# Fitting a nanobody to a Pseudomonas helix-turn-helix protein

This site asks one binder to handle several kinds of chemistry at once. The target, a helix-turn-helix protein from Pseudomonas, presents charged and greasy side chains close together on its helices, with loops alongside. Covering a greasy patch releases water favorably, but covering a polar group is costly unless the binder supplies a partner.

Target sequence: MDVKQAFGIALRNARKRQKLTQEDFSIVSSRTYLSCLERGTKAVSLEKVVELTERLGIHPLALIVETFLVIDPGLDLEQLVDSVKSEMKKPS

Starting nanobody: QVQLVESGGGLVQPGGSLRLSCAASGFIAEIDYLSWVRQAPGEGFEWVSSIDFDGEKVDGDSAKGRFTTSRDDAKNTLYLQMSNLQPEDTGVYYCATLQYESKYSFTRSWGQGTQVTVSS

Backbone model:
């Protein structure tokens, strides 16, 4: 599963959890563009991720985390967060 | 937390077929992601296929055209129908869940796995 496909799956599920249709994103994105993102046929920009997650009521990183959890079934949320924290801190 | 039990593994000849089952302790209709994952001896985990709560399926490259994932929500069971099995398909097959709990929380559950061995 490539990252565009996983992002599309994550975005669709996050949208459906909020009971939103693709049309409900009309302020943020066209229905056609959103459909391409959800099918994984188009890459998403970071700016668009911010806009989409604002509509979803979640932090942009929450959608990105879900994307990587979908890609890698061996990846645990706690393990991922700990790894990111470790990489952001300089060893003393 | 959902408990998962796989079954249906075994020894099969190349070109053969198996159907794996994954029985769940909770309602799978409410689980965001249900997946089949496999691990060959000495290898990492390989994603085989997924099915979401709406029944949308995504197959991995190794499964495409040969494996079919399905679910029976009434029986709380996930299935993997495997056909044209080859020695490289040998491994332990797990069912796994990824469940949304809240905006910033997901949980995973894994079964113990079922062994699939493809050899002549």
């Amino acid at each position: 599963m490539d990252v565009k496909q996983a992002f599309g799956i994550a975005l669709r599920n996050a949208r459906k959890r909020q009971k939103l249709t693709q049309e409900d994103f009309s302020i943020v994105s066209s229905r056609t563009y959103l459909s391409c993102l959800e099918r994984g046929t188009k890459a998403v920009s970071l700016e668009k991720v911010v806009e989409l997650t604002e509509r979803l009521g979640i932090h942009p990183l929450a959608l990105i985390v879900e994307t990587f959890l979908v890609i890698d079934p061996g990846l645990d949320l706690e393990q991922l967060v700990d790894s990111v924290k470790s990489e952001m801190k300089k060893p003393s | 937390q959902v408990q998962l039990v796989e079954s249906g593994g075994g020894l099969v000849q190349p070109g053969g077929s198996l159907r794996l089952s994954c029985a769940a302790s909770g309602f799978i209709a409410e689980i965001d992601y249900l997946s089949w994952v496999r691990q060959a001896p000495g290898e990492g985990f390989e994603w085989v296929s997924s099915i979401d709560f709406d029944g949308e399926k995504v197959d991995g490259d190794s499964a495409k055209g040969r494996f079919t994932t399905s679910r029976d929500d009434a029986k709380n069971t996930l299935y993997l129908q495997m056909s044209n099995l080859q020695p490289e398909d040998t491994g332990v097959y797990y069912c796994a869940t990824l469940q949304y709990e809240s905006k910033y929380s997901f949980t995973r559950s894994w079964g113990q796995g079922t062994q699939v061995t493809v050899s002549s």

All structures and outcomes here come from computation, not experiment. Numbering runs sequentially along each chain rather than by an antibody scheme. Every substitution is in the binder, and each variant is built from and compared with the reference, the best design so far.

## 1. Tyr33→Trp/Tyr100→Ile

Binder Tyr33, in CDR1, lies against target Ile9 and Val70 and hydrogen-bonds to Asn13 and Glu66. Tyr100, in CDR3, rests on target Arg17.

The predicted verdict on this pair is that binding worsens. The variant cannot be placed reliably on the target, so its contacts are unknown and neither substitution can be singled out. The starting design remains the reference.

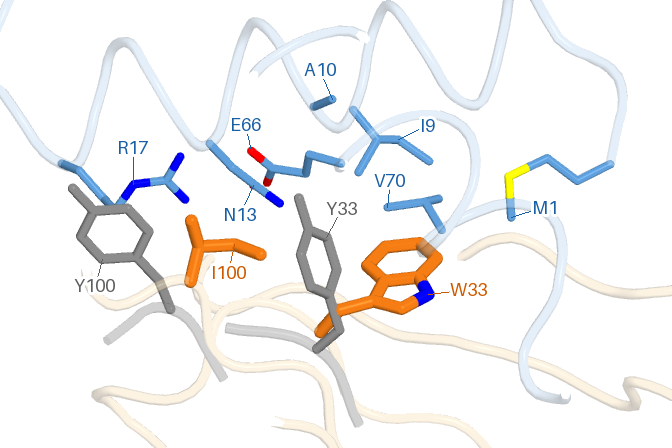
Tyr33→Trp/Tyr100→Ile near target Asn13, Arg17 and Glu66, with old side chains gray, new ones orange and target residues blue. In every panel, a dashed line is a polar contact in that particular model; only those that persist from model to model count as bonds in the text.

## 2. Asp54→Leu/Leu98→Phe

Binder Asp54, in CDR2, forms a salt bridge with target Lys16, while Leu98, in CDR3, touches target Leu69.

These substitutions are predicted to weaken binding and are dropped. No dependable binding mode emerges. Leucine cannot pair with a charge and phenylalanine needs more room, so either could be responsible.

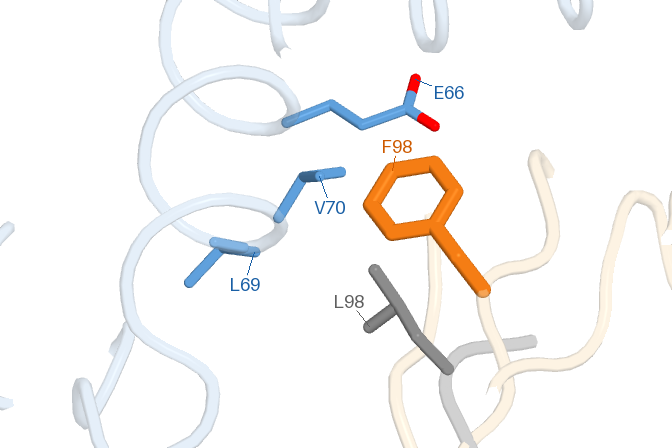
Leu98→Phe beside target Glu66, Leu69 and Val70.

## 3. Arg108→Tyr

Binder Arg108, in CDR3, hydrogen-bonds to the backbone of target Leu69, Asp72 and Leu75 and leans on Pro73 and Leu75.

The expected affinity with Tyr108 trails that of the reference, so arginine stays. The variant's placement is uncertain. A guanidinium group can donate hydrogen bonds to several backbone carbonyls at once, which a tyrosine hydroxyl probably cannot replace.

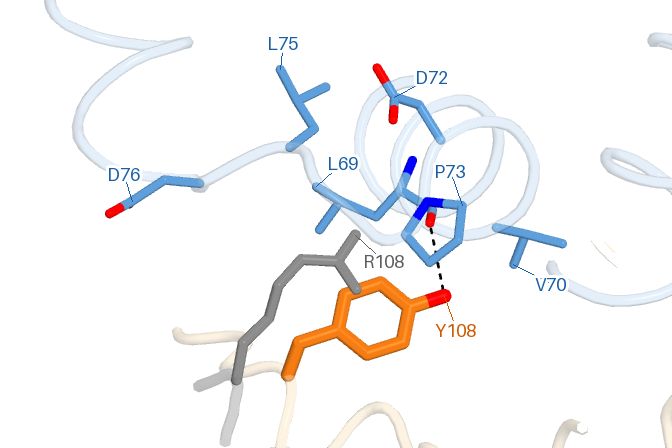
Arg108→Tyr beside target Leu69, Asp72, Pro73 and Leu75.

## 4. Tyr33→Trp

This substitution, now alone, replaces the binder ring that touches target Ile9 and Val70 and hydrogen-bonds to Asn13 and Glu66.

The variant's predicted affinity is roughly maintained, and the reference stands. Trp33 keeps only the Ile9 contact, while binder Glu56 gains a salt bridge with target Arg12. The tyrosine's hydrogen bonds therefore look dispensable, and variant 1 probably suffered from Ile100 or from the combination.

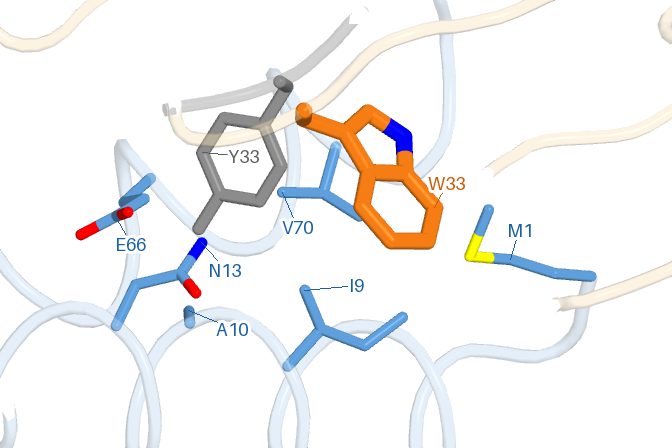
Tyr33→Trp among target Ile9, Asn13, Glu66 and Val70.

## 5. Val58→Tyr/Tyr100→Asn/Phe106→Trp

Binder Val58, in CDR2, touches target Ile9. In CDR3, Tyr100 meets target Arg17, and Phe106 covers Glu66 and Leu69.

With these three in place, predicted binding rises, and this becomes the reference. Tyr58 and Asn100 keep their predecessors' partners, Trp106 reaches Arg17 as well, and binder Asp52 now touches target Asn13. The larger rings may cover more of the helices, but the credit belongs to the set.

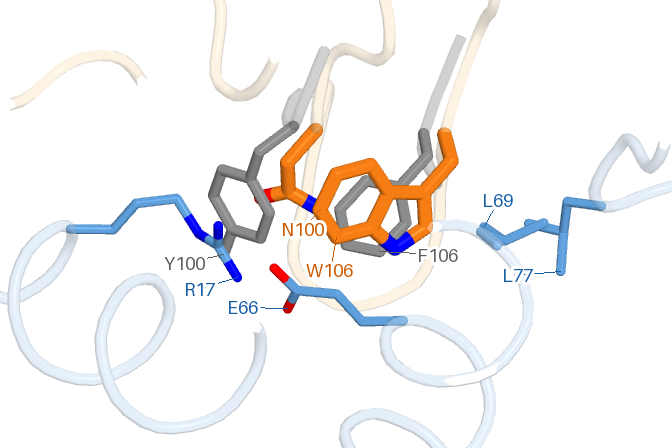
Phe106→Trp and Tyr100→Asn near target Arg17, Glu66 and Leu69.

## 6. Asp32→Ile/Leu34→Ser

In CDR1, binder Asp32 forms a salt bridge with target Arg17, and Leu34 makes no lasting contact.

The computed verdict is improved binding, and both substitutions are carried forward. Ile32 settles against target Asn13 and Glu66, while Ser34 stays out of contact. Binder Tyr33 loses its hydrogen bonds but, like Tyr58, reaches target Met1, and Phe53 gains target Arg12. The rearranged packing may outweigh the lost polar contacts, though neither substitution is isolated.

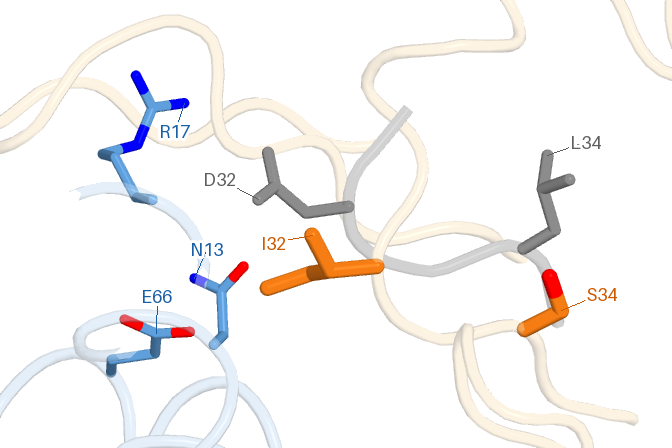
Asp32→Ile/Leu34→Ser near target Asn13, Arg17 and Glu66.

## 7. Phe53→Leu/Trp106→Phe/Arg108→Asn

Binder Phe53, in CDR2, lies across target Arg12, Asn13 and Lys16. Trp106 now spans target Ala62, Val65, Leu69 and Leu77 and hydrogen-bonds to Glu66. Arg108 holds the target backbone around Pro73.

This trio is predicted to weaken binding greatly and is discarded. The model finds no convincing placement. Each replacement is smaller, so several well-connected positions plausibly lose their reach together.

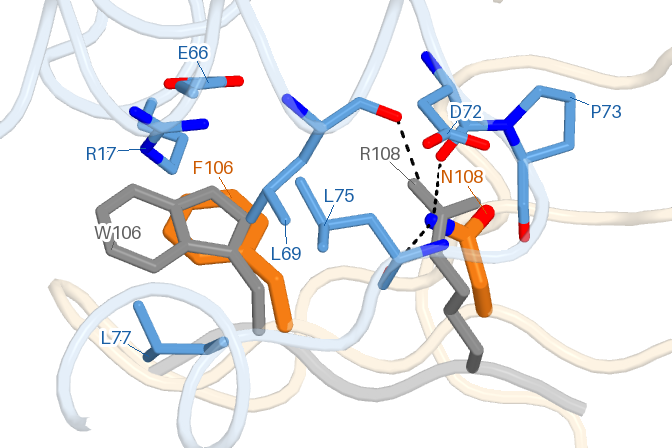
Arg108→Asn and Trp106→Phe near target Glu66, Leu69, Asp72 and Pro73.

## 8. Lys103→Ser/Tyr104→Gln

These binder CDR3 residues hydrogen-bond to the target backbone, Lys103 at Gly57 and Tyr104 at His59. Both touch Ile58, and Tyr104 also meets Ala62.

The affinity computed for this pair falls short of the reference's, so neither is kept. Both new residues lose steady contact, and the binder shifts, trading contacts in CDR1 and CDR2. The original side chains probably help anchor it at this target loop.

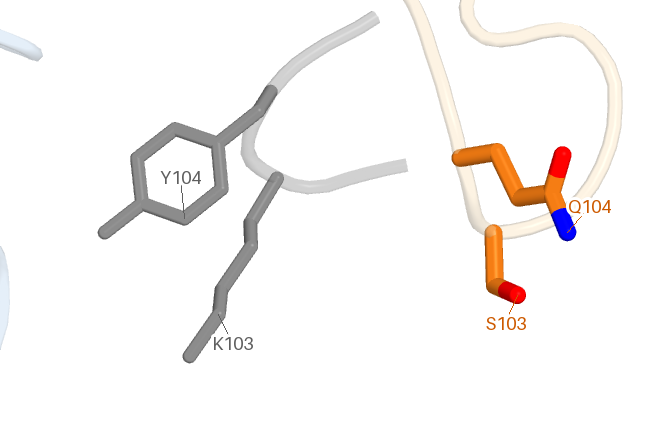
Tyr104→Gln and Lys103→Ser, with the old binder laid onto the new pose and no target residue close enough to draw.

## 9. Leu98→Phe/Asn100→Trp

Binder Leu98 sits against target Leu69 and Val70. Asn100 hydrogen-bonds to target Asn13 and Arg17, engaging the latter through its own backbone too.

The variant's predicted affinity decreases sharply, leaving the reference unchanged. Its position on the target is unresolved. Crowding is plausible, since both side chains grow. Phe98 also appeared in variant 2, but never alone.

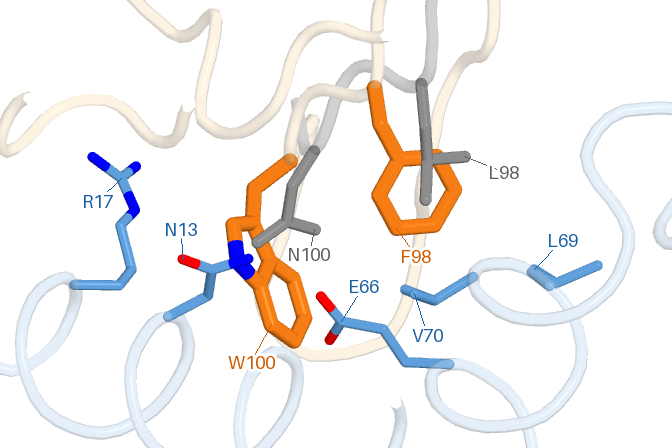
Asn100→Trp and Leu98→Phe near target Asn13, Arg17, Leu69 and Val70.

## 10. Ser102→Glu

Binder Ser102, in CDR3, only grazes target Arg17.

With Glu102 in place, predicted binding falls, so serine stays. The glutamate finds no steady partner. Binder Asn100 loses its backbone hydrogen bond to Arg17, and Tyr104 leaves target Ile58, suggesting a disturbed CDR3. Placing an acid near an arginine does not guarantee a salt bridge.

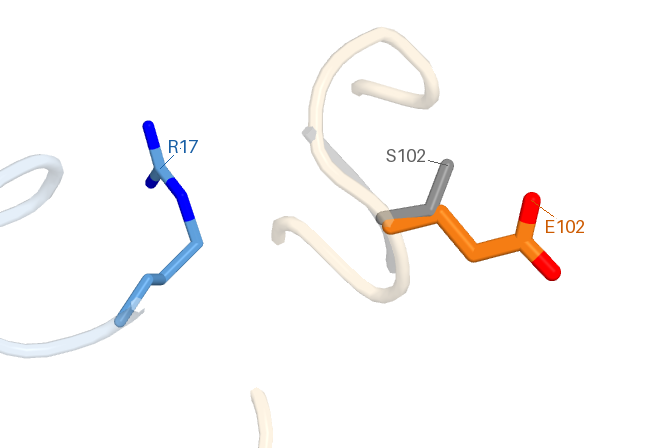
Ser102→Glu near target Arg17.

## 11. Ile32→Ser/Tyr58→Thr/Ser102→Gly

Binder Ile32 touches target Asn13 and Glu66, Tyr58 stretches over target Met1, Gln5 and Ile9, and Ser102 brushes Arg17.

The modelled verdict is worse binding, and the set is dropped. Ser32 loses contact, Thr58 retains only Met1, and Gly102 remains marginal. Binder Ile31 moves against target Asn13 and Arg17, but apparently does not make up for the lost coverage.

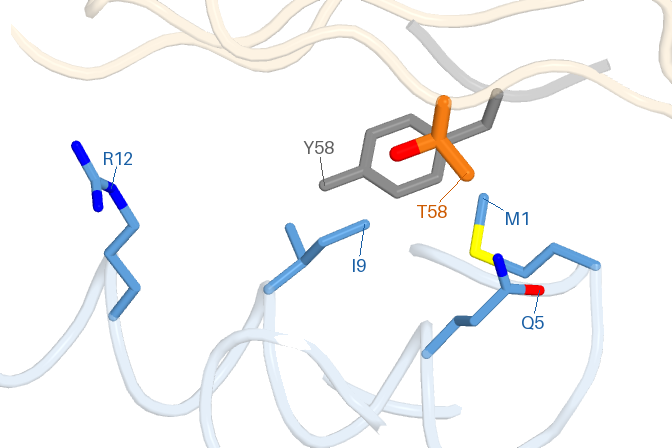
Tyr58→Thr beside target Met1, Gln5 and Ile9.

## 12. Asn100→Glu

Binder Asn100 hydrogen-bonds to both Asn13 and Arg17 of the target.

This substitution is expected to weaken binding and is not kept. Glu100 does form a salt bridge with Arg17, but asparagine's hydrogen bonds disappear, as do the link from binder Trp106's hydrogen bond to target Glu66 and Phe53's contact with target Arg12. A short amide, able to donate and accept, seems to fit this polar spot better than a longer acid.

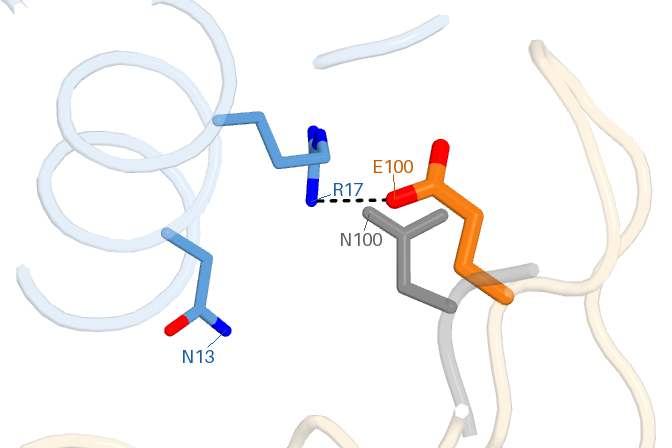
Asn100→Glu beside target Asn13 and Arg17.

## 13. Tyr33→Met

In the current reference, binder Tyr33 touches target Met1, Ile9 and Val70, all hydrophobic.

The predicted affinity with Met33 about equals that of the reference, which stands. Methionine keeps Met1 and Ile9, while binder Asn100 loses a hydrogen bond to target Arg17 and Arg108 loses some packing. An aromatic ring appears unnecessary here.

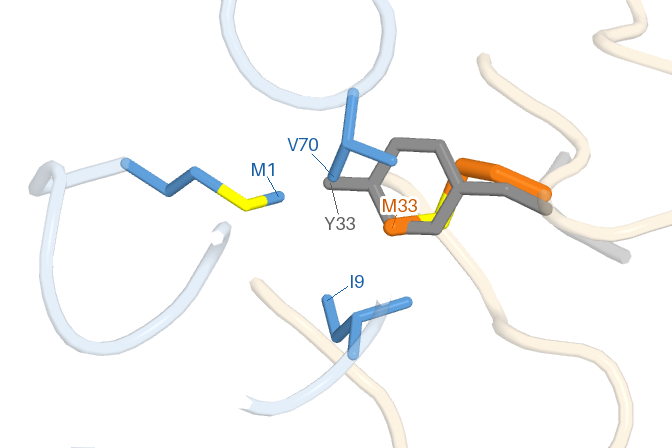
Tyr33→Met beside target Met1, Ile9 and Val70.

## 14. Lys103→Thr/Trp106→Thr

Binder Lys103 reaches target Gly57 and Ile58. Trp106 covers the patch around target Val65 and Leu69 and hydrogen-bonds to Glu66.

The variant's computed affinity drops steeply, and it is discarded. No trustworthy complex is obtained. Threonine has neither lysine's length nor tryptophan's broad face, so both footholds are probably lost.

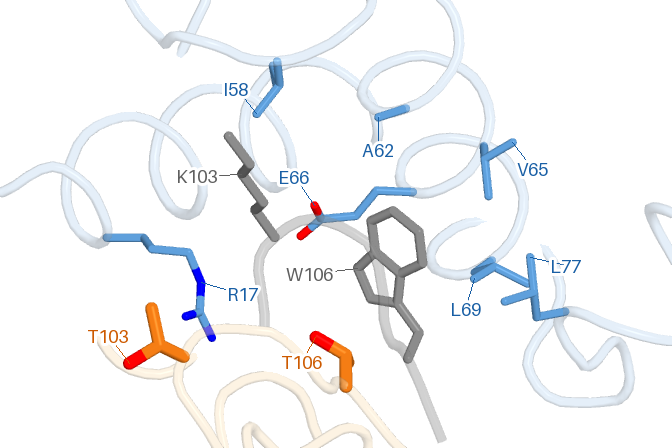
Trp106→Thr and Lys103→Thr laid onto the earlier design's pose, near target Ile58, Val65, Glu66 and Leu69.

## 15. Glu101→Tyr/Arg108→Ile

Binder Glu101, in CDR3, makes slight contact with target Arg17. Arg108 hydrogen-bonds to the backbone of target Leu69, Asp72, Pro73 and Leu75.

With this pair in place, predicted binding falls a long way, and the reference holds. The variant has no reliable placement. Isoleucine's side chain cannot hydrogen-bond, making it a likely cause in light of variant 3, although Tyr101 may contribute.

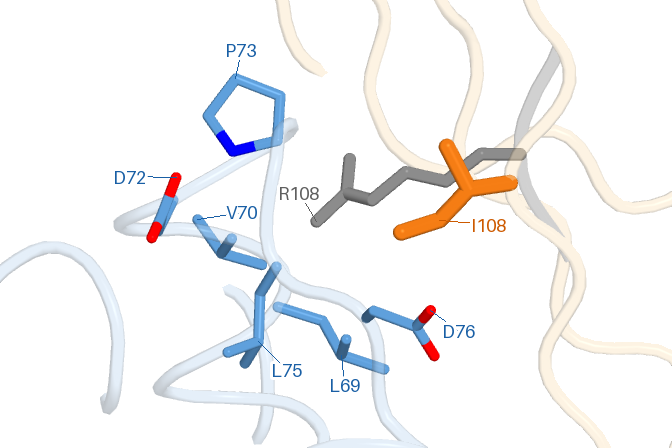
Arg108→Ile beside target Leu69, Asp72, Pro73 and Leu75.

## 16. Tyr33→Val

Binder Tyr33 still lies against target Met1, Ile9 and Val70.

The predicted verdict is improved binding, and Val33 enters the reference. Valine touches only Val70, but binder Asp52 now reaches target Ile9, and framework Trp110 meets target Pro73 and hydrogen-bonds to its backbone. Binder Tyr104 and Arg108 each lose some packing. Since bulkier tryptophan and methionine changed little, a compact side chain may let the surrounding surfaces settle closer.

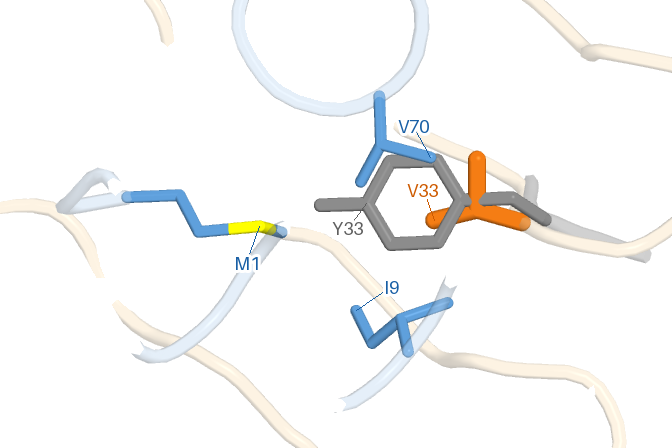
Tyr33→Val beside target Met1, Ile9 and Val70.

## 17. Asp52→Leu/Asp54→Ala

Both binder CDR2 aspartates form salt bridges with target Arg12. Asp54 also pairs with Lys16, and Asp52 touches Ile9.

These substitutions are predicted to weaken binding severely and are dropped. Leu52 keeps Ile9, Ala54 loses contact, and binder Phe53 slips off Arg12 and Asn13. Binder Glu56 picks up Arg12, but this seems a poor replacement for the pair of acids.

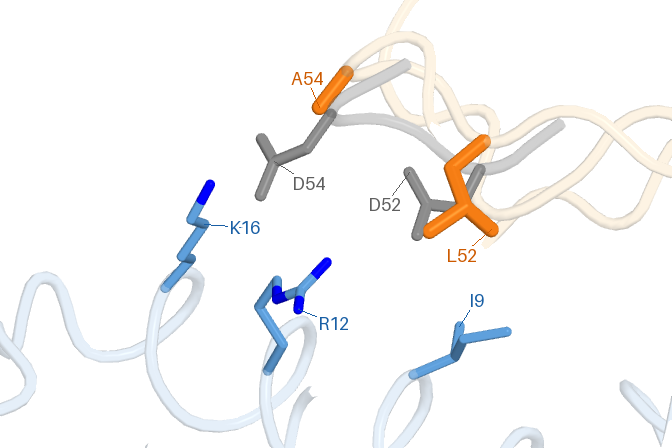
Asp52→Leu/Asp54→Ala near target Ile9, Arg12 and Lys16.

## 18. Glu56→Asp/Thr107→Ser

Neither binder Glu56, in CDR2, nor Thr107, in CDR3, has a lasting target contact.

The expected affinity roughly matches that of the reference, so neither is adopted. Asp56 forms a salt bridge with target Arg12, and Ser107 stays out of contact. Binder Tyr104 and Arg108 regain packing, but Val33 loses target Val70 and Trp110 loses its hydrogen bond. Gains and losses may simply cancel.

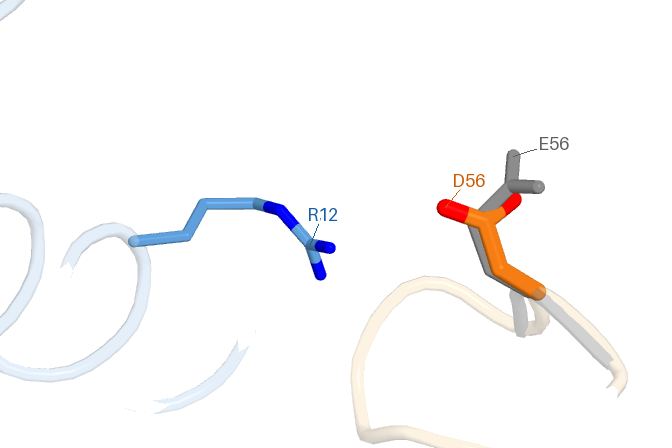
Glu56→Asp near target Arg12.

## What this target asks of a binder

The best design is variant 16, carrying Asp32→Ile/Tyr33→Val/Leu34→Ser/Val58→Tyr/Tyr100→Asn/Phe106→Trp. Its interface is modelled with confidence, and its predicted binding is far better than that of the start.

Final nanobody: QVQLVESGGGLVQPGGSLRLSCAASGFIAEIIVSSWVRQAPGEGFEWVSSIDFDGEKYDGDSAKGRFTTSRDDAKNTLYLQMSNLQPEDTGVYYCATLQNESKYSWTRSWGQGTQVTVSS

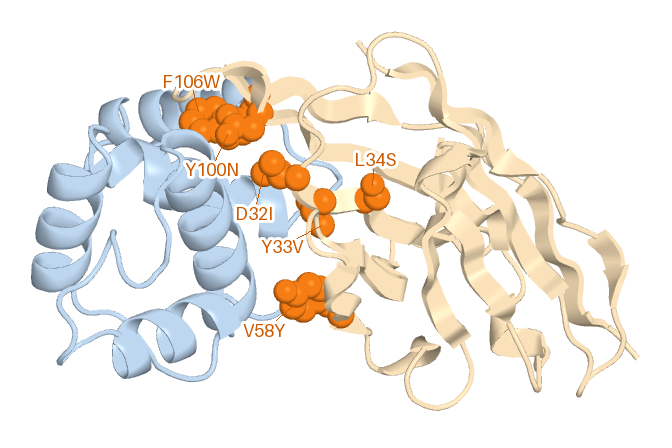
The whole final complex, with the target pale blue, the binder pale orange and side chains that differ from the start as orange spheres.

The predictions favor acids at binder positions 52 and 54 facing target Arg12 and Lys16, with Phe53 alongside. They favor Arg108 against the target backbone from Leu69 to Leu75, and Lys103 and Tyr104 at the target's Gly57–His59 loop. Broad rings suit binder position 106, over target Val65 and Leu69, and position 58, over Met1 and Ile9. Compact hydrophobic residues suit binder positions 32, 33 and 98, while a small amide suits position 100, beside target Asn13 and Arg17. Many of these preferences rest on grouped substitutions, with Val33, Asn100 and Arg108 supported most directly.

The predictions argue against shrinking the large anchoring side chains, removing the paired CDR2 acids, or placing glutamate at binder position 100 or 102 merely because target Arg17 is nearby.